The target is an N-acetyltransferase from Herbaspirillum rubrisubalbicans.

Target sequence: MASLGTLRLRLRLPYTRLMSSSYQVRQISKDDGETLRSIRIAALTDAPYAFGATLEEALAQPLDEFDATAARHATSETSTSFFLNHEMSVVGTVGAFIEAASSGQAYICALWLAPNHRGSNGATMLVDEANRWLFTRGVESVNAWVANSNARAAAFYRKFGFTPTARTQRLPSNPLELETLWVISRPTGKFYS

Starting nanobody, numbered sequentially along the chain: QVQLVESGGGLVQAEGSLRLSCLVSGDISDALFMGWYRQAPGKQREFVARIIRAGITEYADSVRGRFTISKDNSKKTLYLQMGSLQPEDTAVYYCRLLLVKKYWGQGTQVTVSS

In silico complex, binder last:
Amino acid sequence: MASLGTLRLRLRLPYTRLMSSSYQVRQISKDDGETLRSIRIAALTDAPYAFGATLEEALAQPLDEFDATAARHATSETSTSFFLNHEMSVVGTVGAFIEAASSGQAYICALWLAPNHRGSNGATMLVDEANRWLFTRGVESVNAWVANSNARAAAFYRKFGFTPTARTQRLPSNPLELETLWVISRPTGKFYS
Amino acid sequence: QVQLVESGGGLVQAEGSLRLSCLVSGDISDALFMGWYRQAPGKQREFVARIIRAGITEYADSVRGRFTISKDNSKKTLYLQMGSLQPEDTAVYYCRLLLVKKYWGQGTQVTVSS
């Protein structure tokens, strides 16, 4: 349930609206276990059924597991996370990973923005950075599972450039719900560094 | 720059109560969490209580049922109501705020006499 809006207001006069591009994306660091846990709990509180885990499961996970995830994501060549910062606040997140077992398929996951930051280009910035990280590592395409009931996420992914595939599966957190695999291919002629 | 100032510490008899306050110089409405930690002489700093974004509270097992954490966003203040205090609760208590950066207060001493 990544919720998106469009920054459609022309900045009339407020300096802060003119500075709406002050969003920054940063990669997770080894010290971000508390941040990772806190933002996942915020996301699940906002959208309890939009993710593969439940709020109760996230609350039950010890901080040590989030510390371990942050440490791994900070240096791994196959998985990571990004945070969206606005001024002094962390207001969004996305995960990225490359599967080891299958064909080495790449995914983004867990895309979320705080509700009062939907309608900005923050989701675009997060997905841009996650895709760049993955393409730099040689993958040919990036996948995202999108719940069929989540029309807002589908609209975002389509506008970004993803297209739906015929692959579906049941949503782990709610098996009565289907999700569809969406894909975007490496842009032709673009170099990644 | 965000500053955190703890107050309300002091000397109290066992089974007594104290209320700690942490005044924050900046907006706390979008904090990922706010919390209290403590450090007893010769020990490592340990978690006491926190409020996570959306109001969820968590407590260390050693204080559950005796301490209550709360906050008031309009007053930019985090509170810790400590009841049924024991000598083992003697420590310097630190306020912690998680935004993009991690912030610590200076600490306030709580001493519980037997």
């Amino acid at each position: 349930m990544a919720s998106l809006g469009t920054l459609r207001l022309r900045l009339r006069l407020p300096y802060t609206r003119l500075m709406s591009s002050s969003y920054q994306v940063r990669q997770i660091s080894k010290d971000d276990g508390e941040t990772l846990r806190s933002i996942r709990i915020a996301a699940l509180t906002d959208a309890p059924y939009a993710f593969g885990a439940t709020l109760e499961e996230a609350l039950a996970q010890p901080l040590d597991e989030f510390d371990a995830t942050a440490a791994r994501h900070a240096t791994s060549e196959t998985s990571t996370s990004f945070f969206l910062n606005h001024e002094m606040s962390v207001v969004g997140t996305v995960g990225a990973f490359i599967e080891a077992a299958s064909s080495g398929q790449a995914y983004i996951c867990a895309l979320w923005l705080a509700p009062n930051h939907r309608g900005s280009n923050g989701a675009t910035m997060l997905v841009d950075e996650a895709n760049r990280w993955l393409f730099t590592r040689g993958v040919e395409s990036v996948n995202a599972w999108v719940a069929n009931s989540n029309a807002r996420a589908a609209a975002f992914y389509r506008k970004f450039g993803f297209t739906p595939t015929a692959r579906t599966q049941r949503l782990p957190s709610n098996p009565l719900e289907l999700e569809t695999l969406w894909v975007i291919s490496r842009p032709t002629g673009k170099f990644y560094s | 720059q965000v500053q955190l100032v703890e107050s309300g510490g002091g000397l109290v008899q066992a089974e007594g109560s104290l209320r700690l306050s942490c005044l924050v110089s900046g907006d706390i409405s979008d904090a990922l969490f706010m919390g209290w930690y403590r450090q007893a002489p010769g020990k490592q700093r340990e978690f006491v209580a926190r409020i996570i974004r959306a109001g969820i509270t968590e407590y260390a097992d050693s204080v559950r049922g005796r301490f209550t954490i709360s906050k008031d966003n309009s007053k930019k203040t985090l509170y810790l109501q400590m009841g049924s205090l024991q000598p083992e609760d003697t420590a310097v208590y630190y306020c912690r705020l998680l935004l993009v950066k991690k912030y610590w207060g200076q600490g306030t001493q709580v001493t519980v006499s037997s």

All structures and binding effects described here are computed predictions, not laboratory measurements.

Trial 1 makes R96W and L99G in the binder's CDR3. R96 forms a salt bridge with target E34, and L99 rests against target M88. The predicted affinity of the variant comes out far behind that of the starting design. No reliable bound arrangement emerges. Tryptophan cannot pair with a charge as arginine does, and glycine has no side chain to offer methionine, so either loss could be responsible.

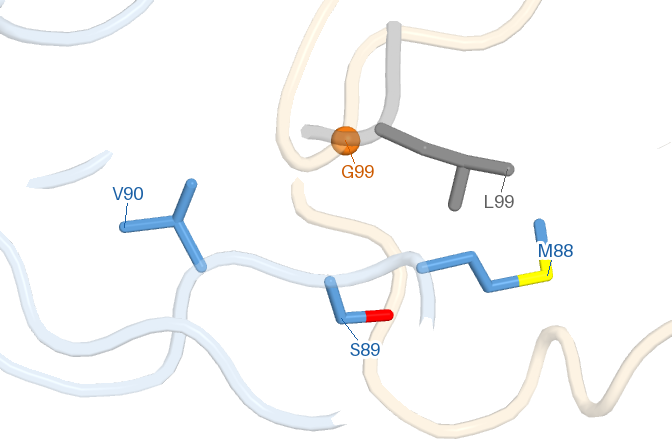
L99G beside target M88, S89 and V90, with the old side chain gray, the new one orange and target residues blue. These views use one predicted model apiece and draw its polar contacts as dashes; a bond that most other predictions lack is treated as absent in the text.

Trial 2 combines L32Y in CDR1 with V100L in CDR3. Binder L32 lies against target T35, S38 and V90, while V100 contacts target N85, M88 and S89 and shares a backbone hydrogen bond with M88. The predicted effect on binding is strongly negative. The complex is too uncertain to interpret, though tyrosine's bulk or leucine's different branching may fit poorly.

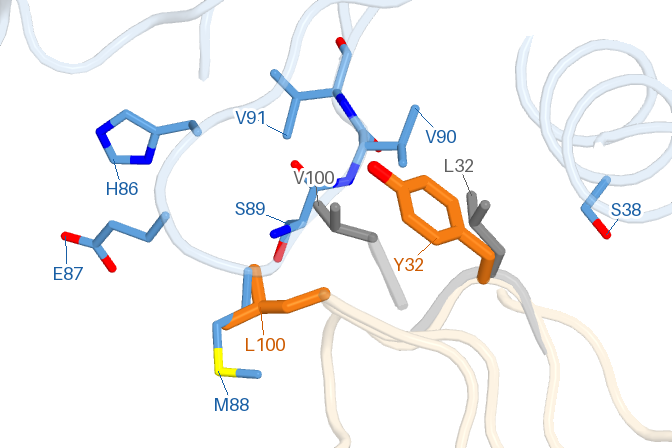
V100L and L32Y, overlaid on the earlier pose, near target S38, M88, S89 and V90.

Trial 3 introduces E58D in CDR2 and L98A in CDR3. Binder E58 makes a salt bridge with target R37, and L98 leans on target E34. The binder bearing both mutations is predicted to engage the target far less tightly than the starting design does. Its placement is unresolved. Both side chains become shorter and may no longer reach their partners.

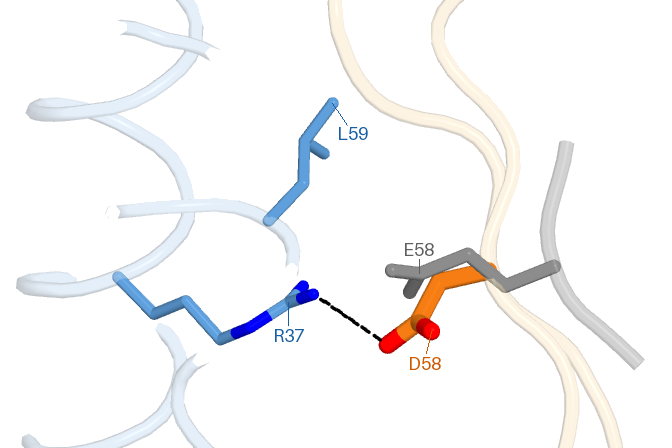
E58D with target R37 and L59.

Trial 4 tests L32I, L99Q and Y103E. Binder L32 meets target T35, S38 and V90, while L99 and Y103 of CDR3 both touch target M88. Grafting these onto the starting design greatly loosens its predicted grip. No dependable contacts can be read, but a polar amide and a carboxylate are plausibly poor neighbors for the nonpolar methionine.

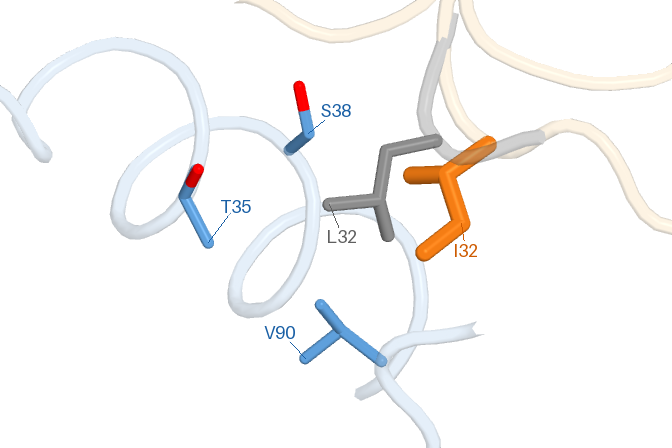
L32I, overlaid on the earlier pose, with target T35, S38 and V90.

Trial 5 brings together L32F, R96L and L98A. It alters the leucine beside target T35, S38 and V90, along with two CDR3 residues that meet target E34. The computed affinity falls far behind that of the starting design. The binder finds no convincing position. Losing both the charge pairing and the packing at E34 could explain this, as could the added ring.

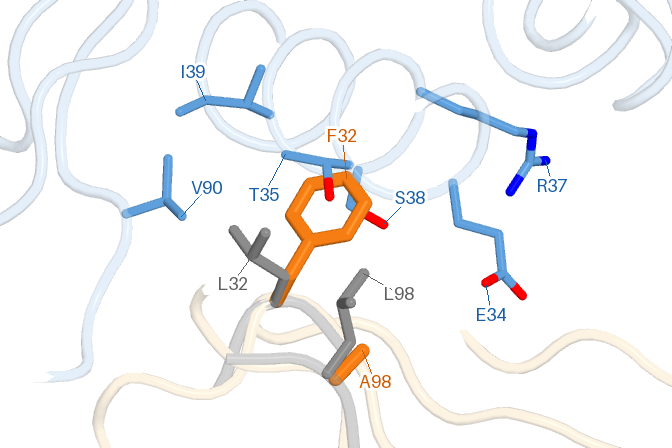
L32F and L98A, overlaid on the earlier pose, near target E34, T35, S38 and V90.

Trial 6 makes R50Y and A54S in CDR2, plus V100Q. Binder R50 sits near the like charge of target R37, A54 touches target T45, and V100 lies along target N85, M88 and S89. The modelled effect on binding is sharply negative. The docking is uncertain. Any relief of charge repulsion may be outweighed by tyrosine's shape or by polar groups replacing nonpolar ones.

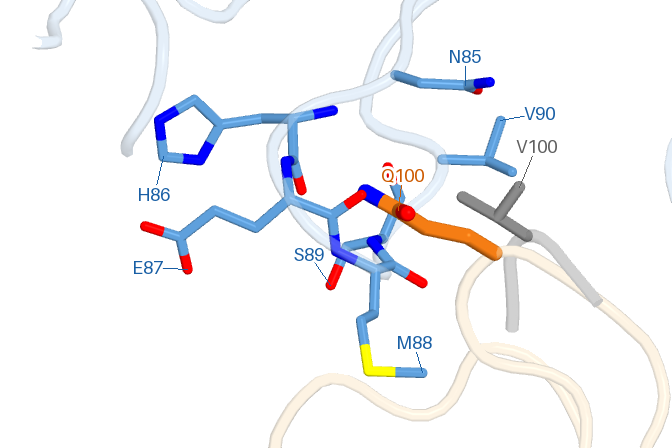
V100Q, overlaid on the earlier pose, with target N85, M88 and S89.

Trial 7 pairs L32F with Y103A, changing the binder's contacts with target T35, S38 and V90 and with target M88, respectively. This binder is expected to engage the target much less tightly than the starting design does. No trustworthy complex results. Phenylalanine may crowd the leucine's site, while alanine would leave M88 less covered.

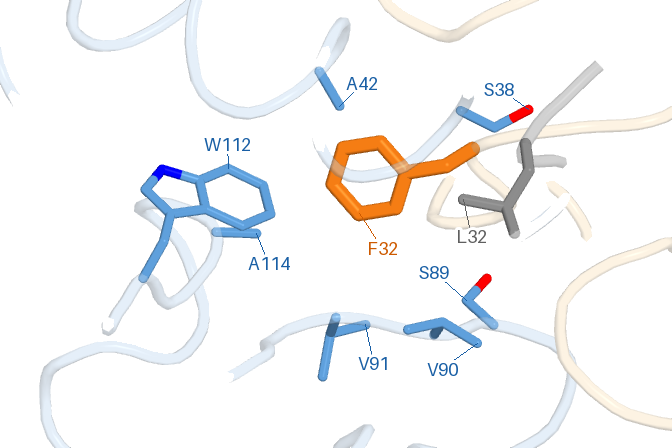
L32F near target S38, A42, V90 and W112.

Trial 8 applies L32K, E58Q and L99Y. Binder L32 contacts target T35, S38 and V90, E58 pairs with target R37, and L99 touches target M88. Grafting the set onto the starting design severely loosens its modelled grip. The binding geometry is unclear. A charge at a packing position, a lost salt bridge and a larger side chain beside M88 are all possible causes.

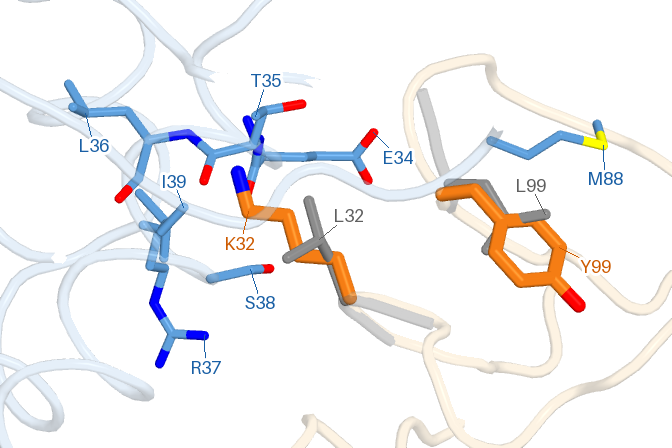
L32K and L99Y, overlaid on the earlier pose, near target T35, S38 and M88.

Trial 9 makes I52F and T57I in CDR2. Binder I52 rests on target I41, and T57 has no persistent target contact. The predicted affinity comes out far ahead of the starting design's, and both mutations are carried forward. F52 keeps the contact with I41 and adds target S38, while I57 remains out of contact. A broad ring covering more of the target helix is the likely explanation, although I57 could help indirectly.

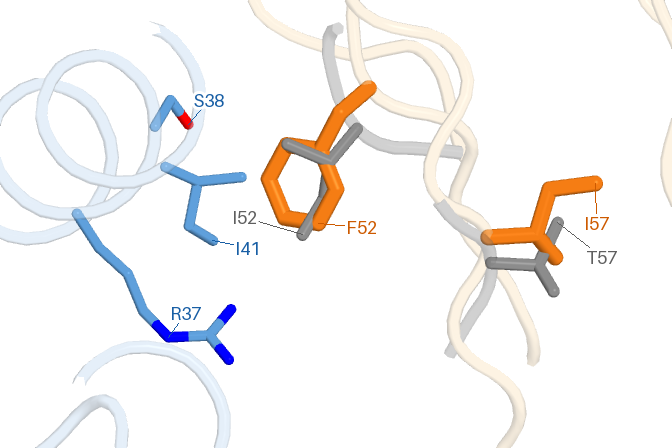
I52F and T57I with target R37, S38 and I41.

Trial 10 introduces D30N in CDR1 and R53L in CDR2. Binder D30 grazes target S89, and R53 donates a hydrogen bond to the backbone of target V90. Relative to the best design so far, the predicted effect on binding is positive, and both are kept. N30 brushes target S89 and N116, while L53 gives up the hydrogen bond and lightly touches target A42. These faint contacts explain little, but removing two charges from the interface may lower the cost of shedding water.

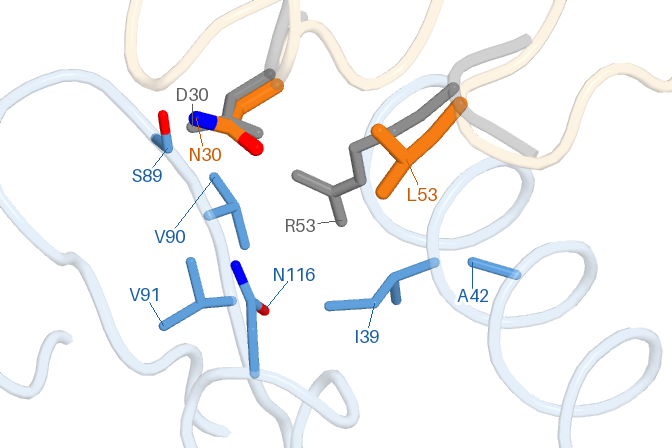
R53L and D30N near target A42, S89, V90 and N116.

Trial 11 combines L32Y with A54V. Binder L32 lies by target T35, S38 and V90, and A54 by target T45. The binder bearing this pair is predicted to engage the target far less tightly than the best design so far does. It has no well-defined placement. Both side chains grow, so crowding at either site is plausible.

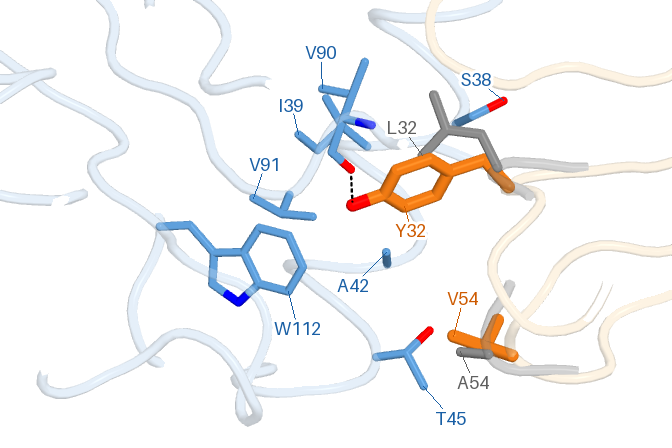
L32Y and A54V near target S38, A42, T45 and V90.

Trial 12 makes A54G and I56A in CDR2, together with V100I. Binder A54 touches target T45, I56 now contacts target I41, and V100 lies along target N85, M88 and S89. Grafting these onto the best design so far improves its predicted grip, and all three are carried forward. G54 only skims T45, and A56 skims I41 and T45. I100 retains valine's partners and the backbone hydrogen bond to M88.

Elsewhere, binder L32 gains target I39, L53 settles against target A42, and E58 reaches target L59. The smaller CDR2 residues may let the binder seat more closely, while isoleucine adds a carbon without losing valine's branching near the backbone. Their contributions cannot be separated.

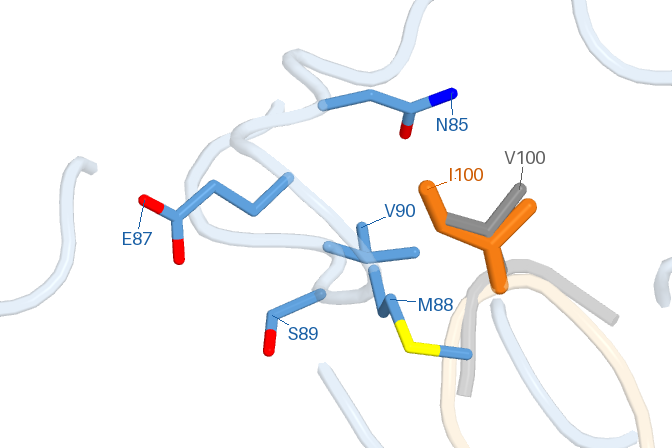
V100I with target N85, M88 and S89.

Trial 13 tests L53V and L99V. Binder L53 sits against target A42, and L99 against target M88. The computed affinity comes out far behind that of the best design so far. V53 only grazes A42, V99 still contacts M88, and binder K102 loses its hydrogen bond to the backbone of target D31. Valine may be too short at one or both sites, although these modest changes do not fully explain so large a drop.

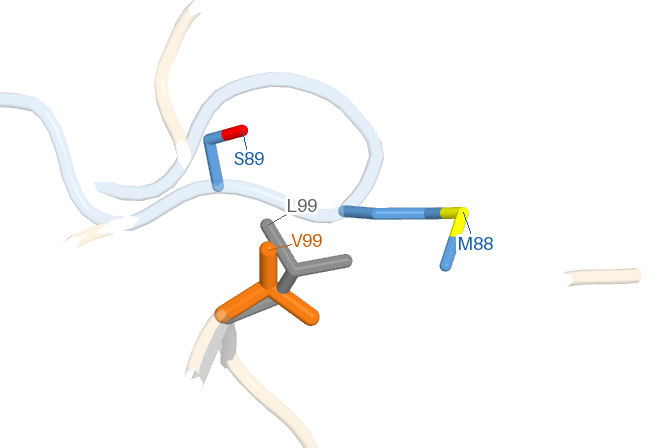
L99V with target M88 and S89.

Trial 14 pairs E58Q with I100M. Binder E58 bridges to target R37 and touches target L59, while I100 lines target N85, M88 and S89. The predicted effect on binding is negative against the best design so far. Q58 loses the salt bridge but still touches L59 and hydrogen bonds to its backbone. M100 preserves isoleucine's contacts, and binder F52 also reaches L59. The new contacts probably fail to repay the lost charge pairing, though methionine's flexibility may also carry a cost.

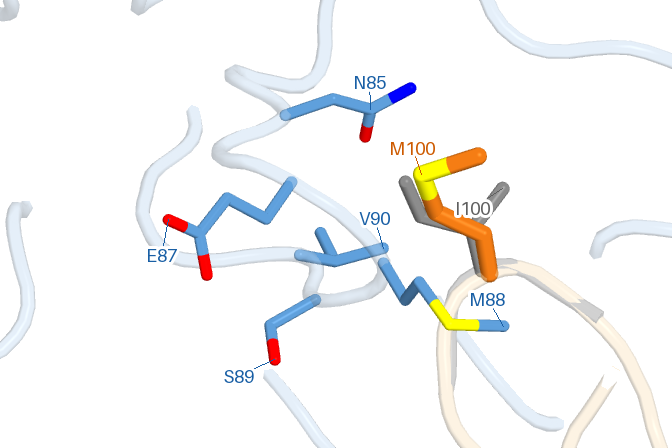
I100M with target N85, M88 and S89.

Trial 15 makes L32V and E58D. Binder L32 nestles among target T35, S38, I39 and V90, and E58 meets target R37 and L59. This binder is expected to engage the target much less tightly than the best design so far does. Its position cannot be established. Each mutation preserves chemical character while removing a carbon, which suggests that reach or shape matters at one site or both.

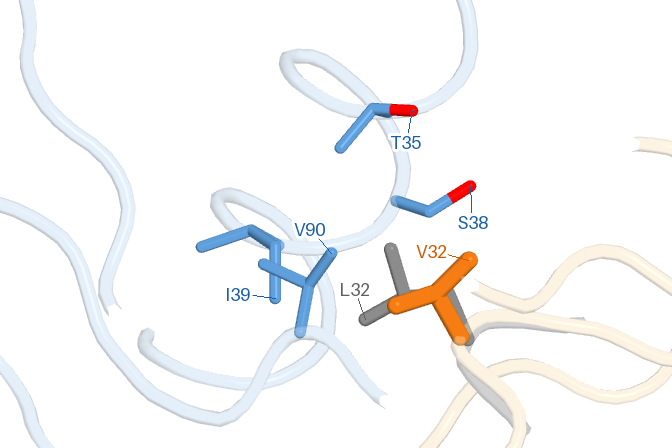
L32V with target T35, S38, I39 and V90.

Trial 16 introduces L32D and G54K. Binder L32 contacts target T35, S38, I39 and V90, and G54 lightly meets target T45. Grafting the pair onto the best design so far greatly loosens its predicted grip. No credible complex emerges. Aspartate would put a charge beside nonpolar I39 and V90, and lysine may be too long for the space glycine occupies.

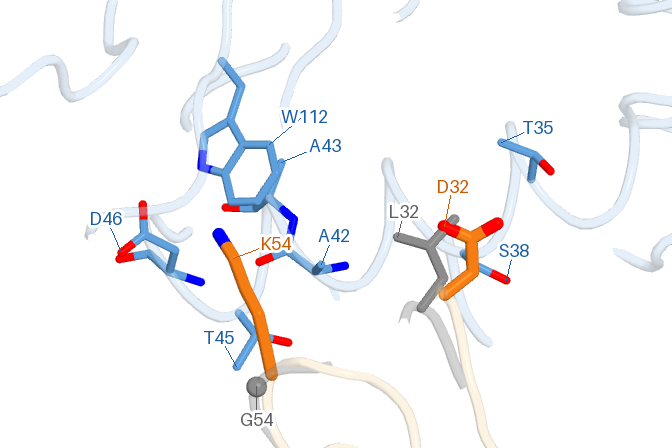
L32D and G54K, overlaid on the earlier pose, near target T35, S38, T45 and D46.

Trial 17 makes S29T and A31P in CDR1, where neither original residue has a lasting target contact. The predicted affinity comes out about even with that of the best design so far, and the mutations are not kept. T29 forms a hydrogen bond from its backbone to target S89, while P31 stays clear. Binder R50 gains a salt bridge with target E34, and Y103 touches target M88. However, binder E58 leaves target L59, and K102 loses its bonds to target D31 and E34. The gains and losses appear to cancel.

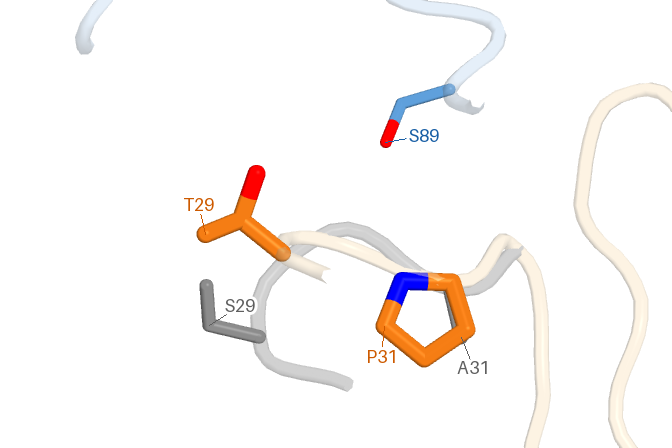
S29T and A31P with target S89.

The best design overall is that of trial 12, carrying D30N, I52F, R53L, A54G, I56A, T57I and V100I. It is predicted to bind far better than the starting design, with a confidently modelled interface.

Final sequence: QVQLVESGGGLVQAEGSLRLSCLVSGDISNALFMGWYRQAPGKQREFVARIFLGGAIEYADSVRGRFTISKDNSKKTLYLQMGSLQPEDTAVYYCRLLLIKKYWGQGTQVTVSS

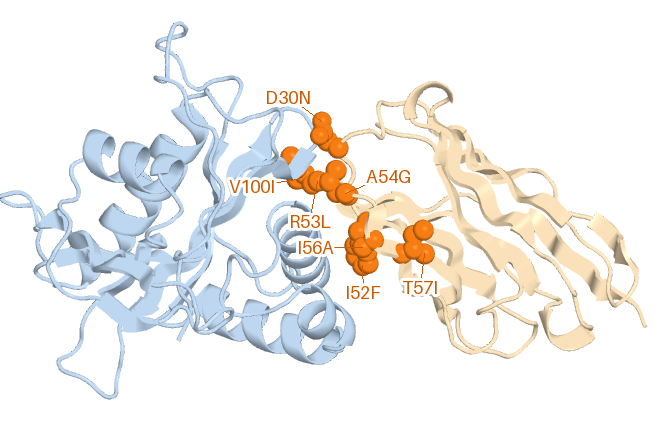
The final complex, with the target pale blue, the binder pale orange and side chains that differ from the start as orange spheres.

The predictions favor a binder that covers the target helix around S38, I39, I41 and A42 with nonpolar side chains: leucine at 32, phenylalanine at 52 and leucine at 53, with small residues at 54 and 56. Around target M88, they favor binder V2, L99 and a branched residue at 100, isoleucine in the best design, whose backbone hydrogen bonds to M88. The target's charges are best met by opposite ones, with binder R96 and K102 pairing with E34, flanked by F33 and L98, and binder E58 pairing with R37.

The predictions argue against replacing binder L32 or L99, shortening L53 or L98, enlarging position 54, shortening or neutralizing E58, and removing the charge of R96. Every mutation was tested alongside others, so these preferences are inferences from combinations. Among them, keeping L32 has the most repeated support, since every variant that replaces it is predicted to bind far worse.